The target is a JAB domain-containing protein from Bacteroidota.

Target sequence: MSEEEIELFNRIKSSGGPGRNRGNIIGFYPSDEFLRTLTIEYKAEFASIFTMGINTHYLWVGTIDSILLPATLNDNHEILIKHTHPKGTPQPSHFDINWLIQAQENGSPQIKSMILPIGIDRISFDINTPCI

Starting nanobody, numbered sequentially along the chain: QVQLVESGGGSVQAGGSLRLSCAASGSLLSNYGVAWFRQAPGKGREGVAVIDYVIAYADAVKGRFTISQDNAKNTLYLQMNSLKPEDTAMYYCAAADEWFPDDGRISRALFDYWGQGTQVTVSS

The predicted pose of the binder on its target:
């Protein structure tokens, strides 16, 4: 992990954890290793989100089974870069697929996203990927 | 490691069309950011089009070129319509472990894997 990632990890720990269903603006693009580390530590889904137009990165946290992701903020499209699956499930959920469909219906240019299943290498999905 | 091989280059008159192909092996293109770059004689290599989380184009080719990907064939395409003499260049397929839409620019520094190139020549 980078120095920025170590600093943020320690800040989250000092704050008693990352919260739930919450996004935090961060000053860097988080690595797969960082998201996997948070996921193992806190047993929750974590997402890297990028806000187009203002070029801002968010770290979003959900629960063990789900994450509530914003589609747009302030007329900017949110790009779901990647999100973790704490239980190691390699398939997108119905929520993952529906999020991407709704983003596209709202005019988002996003065509695919990434899953980081714990214990397995990253796997891409699009609106046509079979879900569970 | 992904290996990339371009094909489909050739000579065409201005106003014509060409379709470039980039066959990938060793890894699945769907897990990479994938792009076309081009280099005219005496110039630097510049980004033309990219597919990753989003699709983006260089301004000079918007509306004329279309990037697409066939995951079943593990192949990247560039459909080039309304070709102009200034499109004459060596065209390269490239892949990156990750590309994101920072400012919409297609930076070659993010791409680690490259094909050999295929020549496109557009005559008046």
């Amino acid at each position: 992990m980078s120095e920025e990632e170590i600093e943020l990890f320690n800040r989250i720990k000092s704050s008693g954890g990352p919260g739930r269903n919450r996004g935090n603006i961060i000053g860097f693009y988080p690595s797969d290793e960082f998201l996997r580390t948070l996921t193992i530590e806190y047993k929750a889904e974590f997402a890297s989100i990028f806000t187009m137009g203002i070029n801002t990165h968010y770290l979003w946290v959900g629960t063990i089974d789900s994450i509530l992701l914003p589609a747009t903020l302030n007329d900017n499209h949110e790009i779901l870069i990647k999100h973790t699956h704490p239980k190691g499930t390699p398939q997108p959920s119905h929520f993952d697929i529906n999020w991407l469909i709704q983003a596209q219906e709202n005019g988002s240019p996003q065509i695919k996203s990434m899953i980081l299943p714990i214990g397995i290498d990253r796997i891409s999905f699009d609106i046509n990927t079979p879900c569970i | 490691q992904v290996q990339l091989v371009e094909s489909g280059g050739g000579s065409v008159q201005a106003g014509g069309s060409l379709r470039l192909s980039c066959a990938a092996s060793g890894s699945l293109l769907s897990n990479y950011g994938v792009a076309w770059f081009r280099q005219a004689p005496g110039k630097g290599r510049e980004g033309v089009a990219v597919i990753d989380y989003v699709i983006a184009y260089a301004d000079a080719v918007k509306g004329r070129f279309t990037i697409s990907q066939d995951n079943a064939k593990n192949t990247l395409y560039l459909q080039m319509n309304s070709l102009k003499p200034e499109d004459t260049a060596m065209y390269y397929c490239a892949a990156a472990d990750e590309w994101f839409p920072d400012d919409g620019r297609i930076s070659r520094a993010l791409f680690d894997y490259w094909g050999q190139g295929t020549q496109v020549t557009v005559s008046s």

All structures here are predictions, and every effect on binding is computed from them rather than measured.

The first mutant carries S30D in CDR1, where the binder's Ser30 makes a backbone hydrogen bond to target Ser124. The mutation is predicted to be tolerated, and the starting design remains the running best. Asp30 hydrogen bonds to Ser124 and adds a backbone hydrogen bond and a salt bridge to target Lys112. Elsewhere, binder Phe100 gains contact with target His57, while binder Asp97 loses its backbone bond to target Arg122. These gains and losses may offset each other.

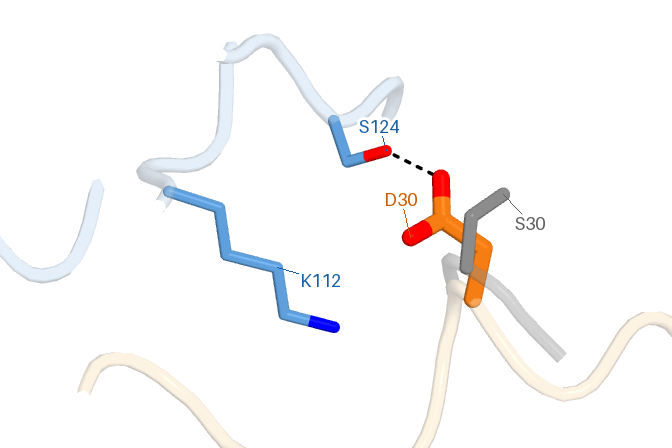
S30D beside target Lys112 and Ser124, with the old side chain in gray, the new one in orange and the target's residues in blue. Throughout, dashed lines are the polar contacts of just the one model drawn; the text follows the consensus of the predictions, so the two can differ.

E98R reverses a charge in CDR3. The binder's Glu98 lies against target Tyr29, hydrogen bonds to it and forms salt bridges with target Lys82 and Arg122, although it also sits near the target's acidic Asp32. By the model, this mutant is about as likely to bind as the running best, and it is not kept. Arg98 retains only the packing against Tyr29, and binder Tyr53 loses touch with target Ser113. Relief of the repulsion from Asp32 may compensate for the lost salt bridges, or those bridges may contribute little.

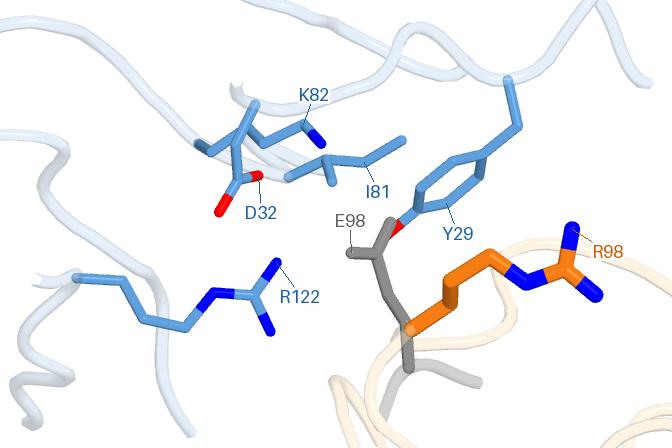
E98R with target Tyr29, Asp32, Lys82 and Arg122.

P101V replaces a CDR3 proline that rests on target Phe50. The computed effect is neutral, so the proline stays. Val101 touches both Phe50 and Ile81 of the target, while target Tyr29 gains a hydrogen bond from binder Tyr53 and loses its packing with binder Phe100. One small nonpolar side chain seems to serve about as well as another here.

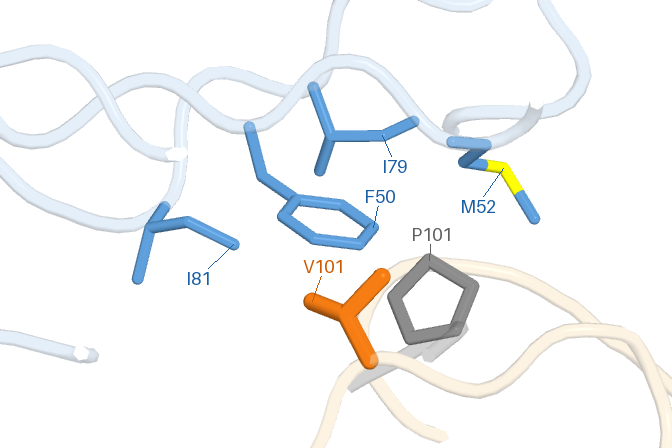
P101V among target Phe50, Met52, Ile79 and Ile81.

S30L, Y53E and D102S together alter all three binding loops. Beforehand, Ser30 has its backbone bond to target Ser124, and Asp102 only grazes target Phe50 and Asn55. Tyr53, in CDR2, lies across target Ile79, Ile81 and Ser113 and pairs its backbone with that of target Ile111. The combination is predicted to be severely damaging and is dropped. The model cannot place this mutant on the target with confidence, so there are no new contacts to interpret. A carboxylate at position 53, facing isoleucines, is a plausible cause, but its effect cannot be separated from those of the other mutations.

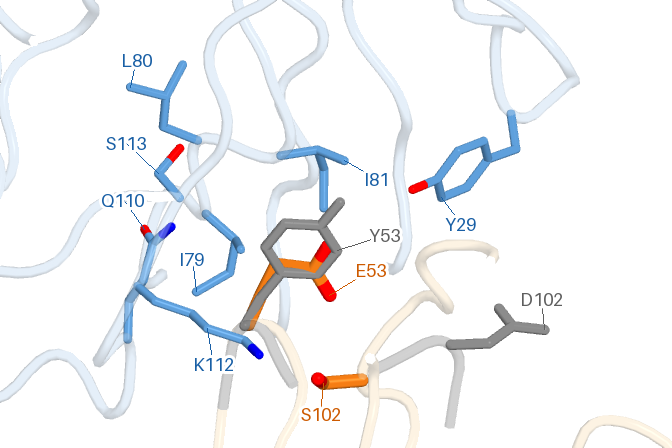
Y53E and D102S, with target residues including Ile79, Ile81, Lys112 and Ser113.

P101G removes the ring with which the binder's Pro101 meets target Phe50. The loss is predicted to be tolerated, leaving the running best unchanged. Gly101 makes no consistent contact with the target, which suggests that the proline's packing contributes little in this design.

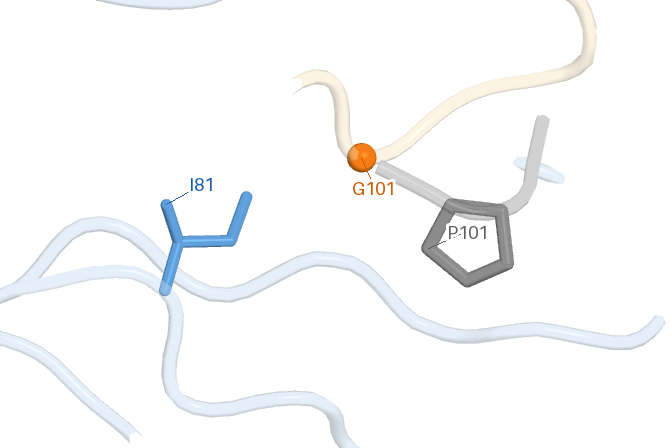
P101G near target Ile81, with the old binder superimposed on the new pose.

E98D shortens the acidic CDR3 side chain that engages target Tyr29, Lys82 and Arg122 and lies close to target Asp32. This mutation is computed to be favorable, and the mutant becomes the running best. Asp98 has the same hydrogen bond, packing, salt bridges and acidic neighbor as the glutamate, so the contacts do not explain the gain. Possibly the shorter side chain gives up less freedom of movement on binding.

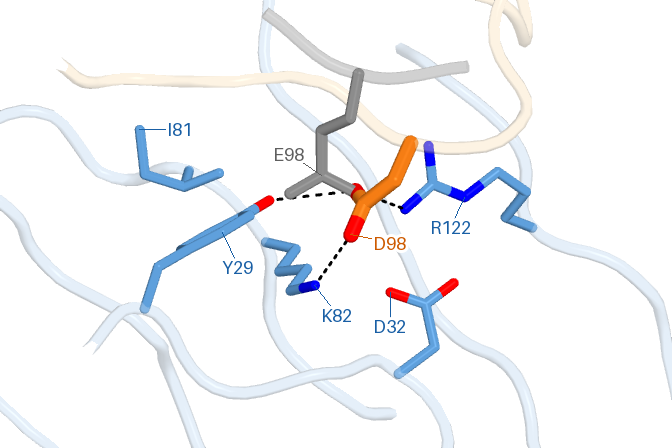
E98D with target Tyr29, Asp32, Ile81, Lys82 and Arg122.

The next mutant combines D98E, W99F and P101E in CDR3. In the running best, Asp98 holds the contacts just described, and Trp99 makes a backbone hydrogen bond to target Tyr29 while lying against target Lys112, Ser113, Met114 and Ser124. Pro101 nestles among target Tyr29, Phe50, His57 and Ile81. The mutant is less likely to bind, by the model, and is set aside. Glu98 keeps only its proximity to Asp32, Phe99 merely brushes Tyr29, and Glu101 finds no stable partner, although binder Tyr53 gains a hydrogen bond to the backbone of target Ile81. A smaller ring and an added charge may together loosen the loop, but no single mutation can be blamed.

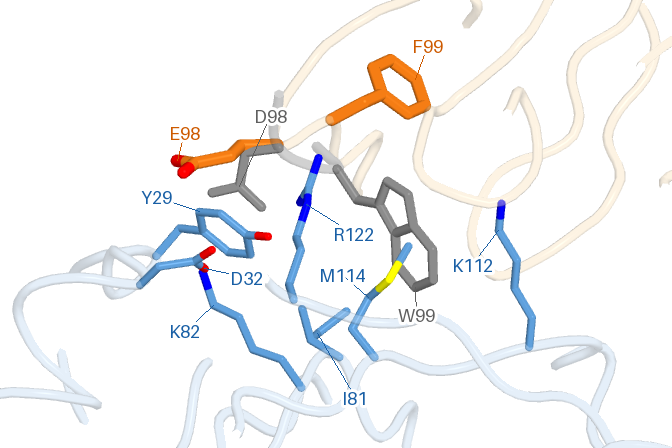
D98E and W99F, with target residues including Tyr29, Lys82, Lys112, Met114 and Arg122.

V54I enlarges a CDR2 valine that contacts target Pro109. It is predicted to be advantageous and joins E98D in the running best. Ile54 keeps Pro109 and also reaches target Met52, while binder Tyr53 gains packing against target Lys112 and binder Pro101 against target Ile79. The binder's Asp98 loses its hydrogen bond to target Tyr29 and its salt bridge to target Lys82. Broader nonpolar contact appears to outweigh those polar losses.

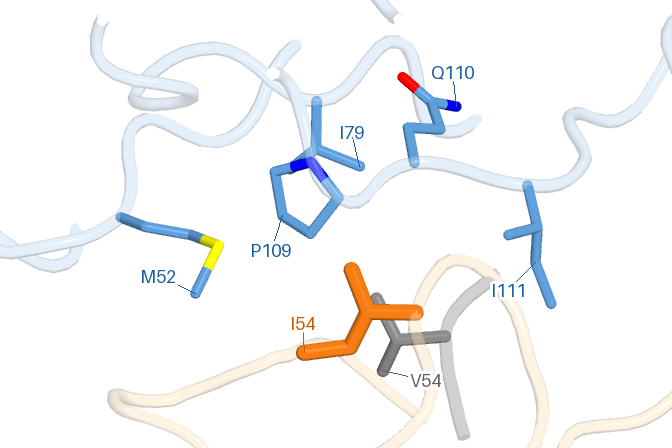
V54I with target Met52, Ile79, Pro109, Gln110 and Ile111.

D102E lengthens a CDR3 aspartate that now hydrogen bonds to target Asn55. The change is computed to be unfavorable and is not carried forward. Glu102 only skims target Phe50 and Asn55, though binder Asp98 recovers its salt bridge with target Lys82. With the surrounding residues as they are in this design, the longer side chain apparently gives up a hydrogen bond without finding firm packing in exchange.

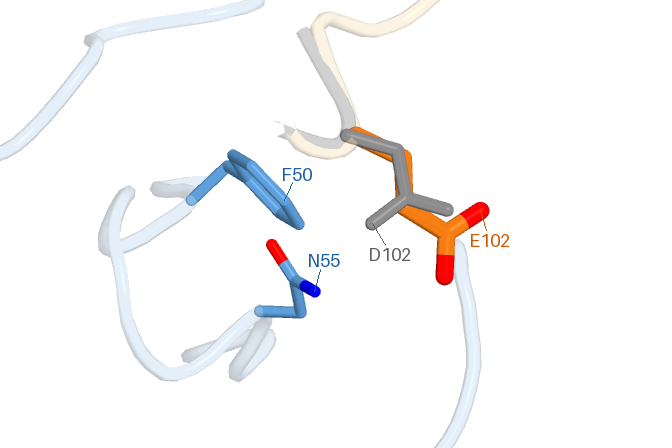
D102E beside target Phe50 and Asn55.

P101E, on its own, puts an acid where the binder's proline touches target Phe50, Met52 and Ile79. By the model, the mutant is far less likely to bind, and it is discarded. Glu101 has no lasting contact with the target. Binder Ile51 also parts from target Ile111, and binder Tyr53 from target Lys112, while binder Asp98 regains its hydrogen bond to target Tyr29 and binder Phe100 meets target Ile81. Since valine and glycine are tolerated here, albeit in the starting design, losing the proline is unlikely to be the whole reason. The likelier cost is bringing a charge, which prefers water, up to a hydrophobic surface.

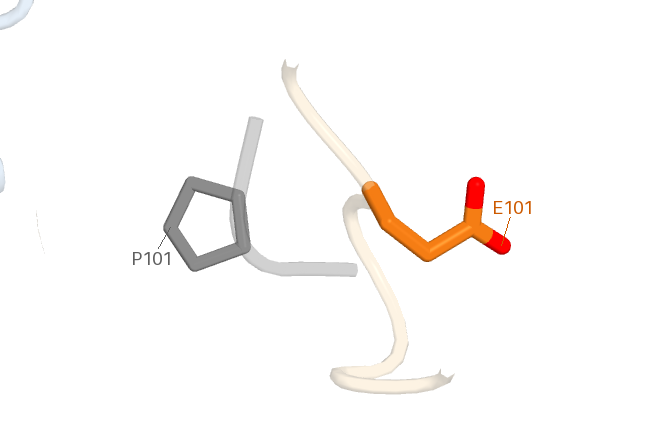
P101E with the old binder superimposed on the new pose and no target residue near enough to be drawn.

Y53K, F100I and D102E come as a set. Tyr53 contacts target Ile79, Ile81, Lys112 and Ser113 and shares a backbone hydrogen bond with target Ile111. In CDR3, Phe100 sits against target Tyr29, Phe50 and His57, and Asp102 hydrogen bonds to target Asn55. The set is predicted to be advantageous, and all three mutations enter the running best.

Lys53 preserves the backbone bond and most of the packing, exchanging Lys112 for target Gln110, despite coming near the positive charge of target Arg122. Its long aliphatic stem probably stands in for the ring. Ile100 keeps the phenylalanine's partners and adds Ile81, and Glu102 now settles against Phe50 and Asn55. Binder Asp98 regains its hydrogen bond to target Tyr29, while binder Pro101 leaves target Ile79. Because D102E alone is computed to be unfavorable, the other mutations may either accommodate it or outweigh it, and the credit belongs to the group.

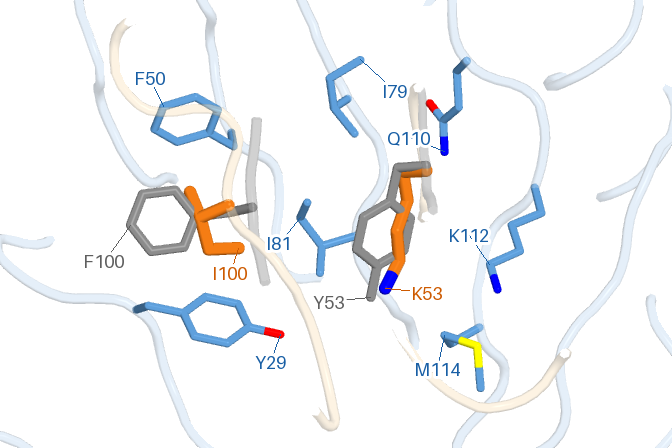
Y53K and F100I, with target residues including Tyr29, Phe50, Ile79, Ile81 and Gln110.

Another mutant carries L29Y, I51R and D103E, one in each binding loop. The binder's Leu29 lightly touches target Lys112, its Ile51 leans on target Ile111, and its Asp103 hydrogen bonds to target Asn55. The result is computed to be strongly unfavorable, and none of the mutations is kept. The binder's new Tyr29 makes a backbone hydrogen bond to Lys112 and a hydrogen bond to target Asp126. Arg51 still meets Ile111, and Glu103 scarcely reaches Asn55. A charge beside Ile111 and the lost bond to Asn55 could both hurt, but these modest contact changes do not fully explain so large an effect.

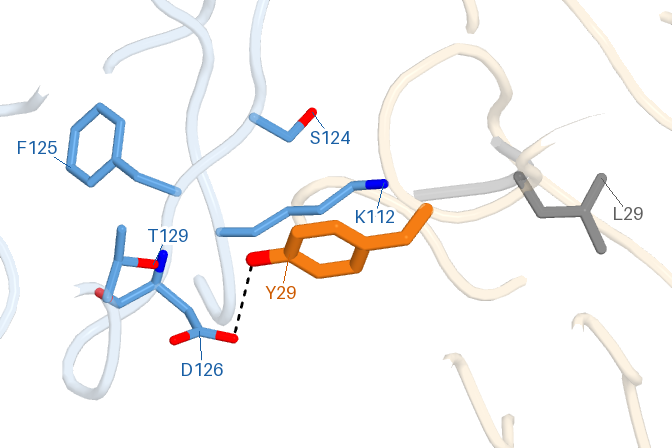
L29Y with target Lys112, Ser124, Phe125, Asp126 and Thr129.

Y32Q replaces a CDR1 tyrosine that makes a backbone hydrogen bond to target Lys112. The model finds the mutant neither more nor less likely to bind, so the tyrosine is retained. Gln32 makes the same bond, which presumably does not need the ring. Binder Asn31 gains packing against target Arg122 and a hydrogen bond to its backbone, perhaps balancing the loss of a salt bridge between binder Asp52 and Lys112.

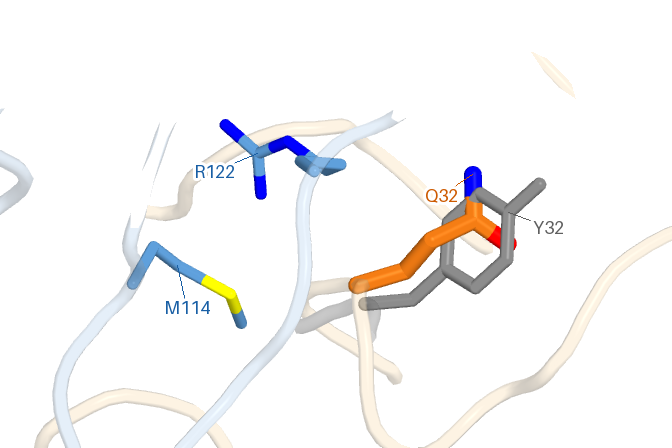
Y32Q with target Met114 and Arg122.

S30A takes the hydroxyl from the binder's Ser30, which now makes backbone hydrogen bonds to target Lys112 and Ser124. The mutation is predicted to be tolerated, and the running best stands. Ala30 keeps these bonds, and binder Asn31 again picks up its contacts with target Arg122. The hydroxyl therefore seems dispensable, in keeping with the neutral prediction for S30D.

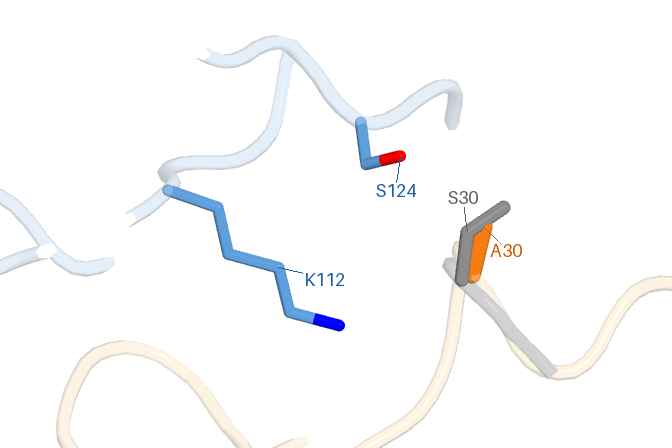
S30A beside target Lys112 and Ser124.

N31D is combined with the reversions K53Y and E102D. In CDR1, Asn31 hydrogen bonds to both the backbone and the side chain of target Ser124. Lys53 runs along target Ile79, Ile81, Gln110 and Ser113 with its backbone bonded to target Ile111, and Glu102 rests against target Phe50 and Asn55. Together the mutations are predicted to be damaging, and they are not adopted. Asp31 has only glancing contact with target Arg122 and Ser124, as does Asp102 with Phe50 and Asn55. Tyr53 keeps Ile79, Ile81 and the backbone bond, while binder Asp103 loses its hydrogen bond to Asn55. Contact thins in all three loops, so the cost may be shared.

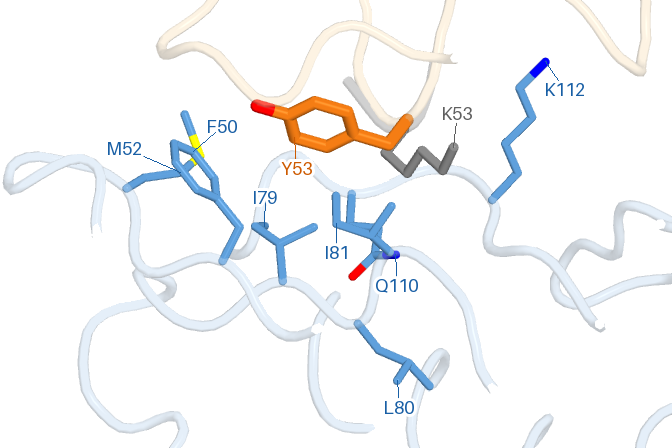
K53Y, with target residues including Ile79, Ile81, Gln110 and Lys112.

The best design overall carries Y53K, V54I, E98D, F100I and D102E. By the model, it is far more likely to bind than the starting nanobody, and its interface is predicted with confidence.

Final sequence: QVQLVESGGGSVQAGGSLRLSCAASGSLLSNYGVAWFRQAPGKGREGVAVIDKIIAYADAVKGRFTISQDNAKNTLYLQMNSLKPEDTAMYYCAAADDWIPEDGRISRALFDYWGQGTQVTVSS

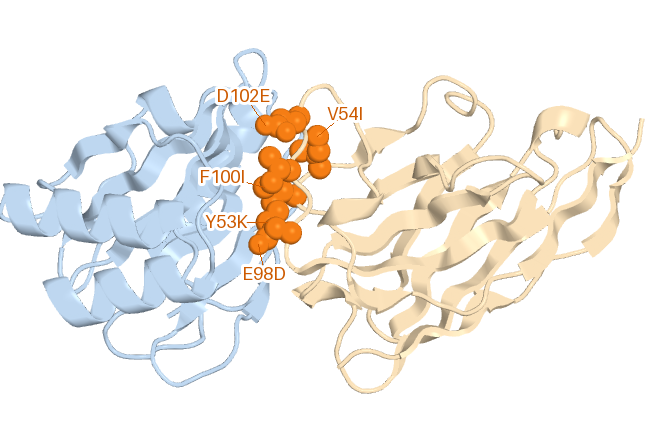
The whole final complex, with the target in pale blue, the binder in pale orange and the side chains that differ from the start as orange spheres.

The predictions favor a binder that covers the target's nonpolar surface around Phe50, Met52, Ile79, Ile81, Pro109 and Ile111. In CDR2, that means isoleucines at 51 and 55 against target Ile111 and at 54 against target Pro109. Position 53 pairs its backbone with Ile111 and suits a side chain with enough hydrocarbon to lie over target Ile79 and Ile81, as lysine and tyrosine both have. In CDR3, the favored arrangement puts Ile100 against target Tyr29, Phe50, His57 and Ile81, followed by a small uncharged residue at 101.

Around this core, the predictions prefer aspartate to glutamate at binder position 98, facing target Tyr29, Lys82 and Arg122, though salt bridges there do not track the outcomes. Binder Glu102 is supported only in company with Lys53 and Ile100. The favored design also keeps binder Asn31 on target Ser124, binder Asp52 on target Lys112 and binder Asp103 on target Asn55, none of them tested alone. Binder positions 30, 32 and 97 make backbone hydrogen bonds, and the first two are predicted to accept other side chains.

The clearest thing to avoid is glutamate at binder position 101. Glutamate at 53, arginine at 51 and a smaller ring at 99 also deserve caution, although each appears only within a combination predicted to be damaging.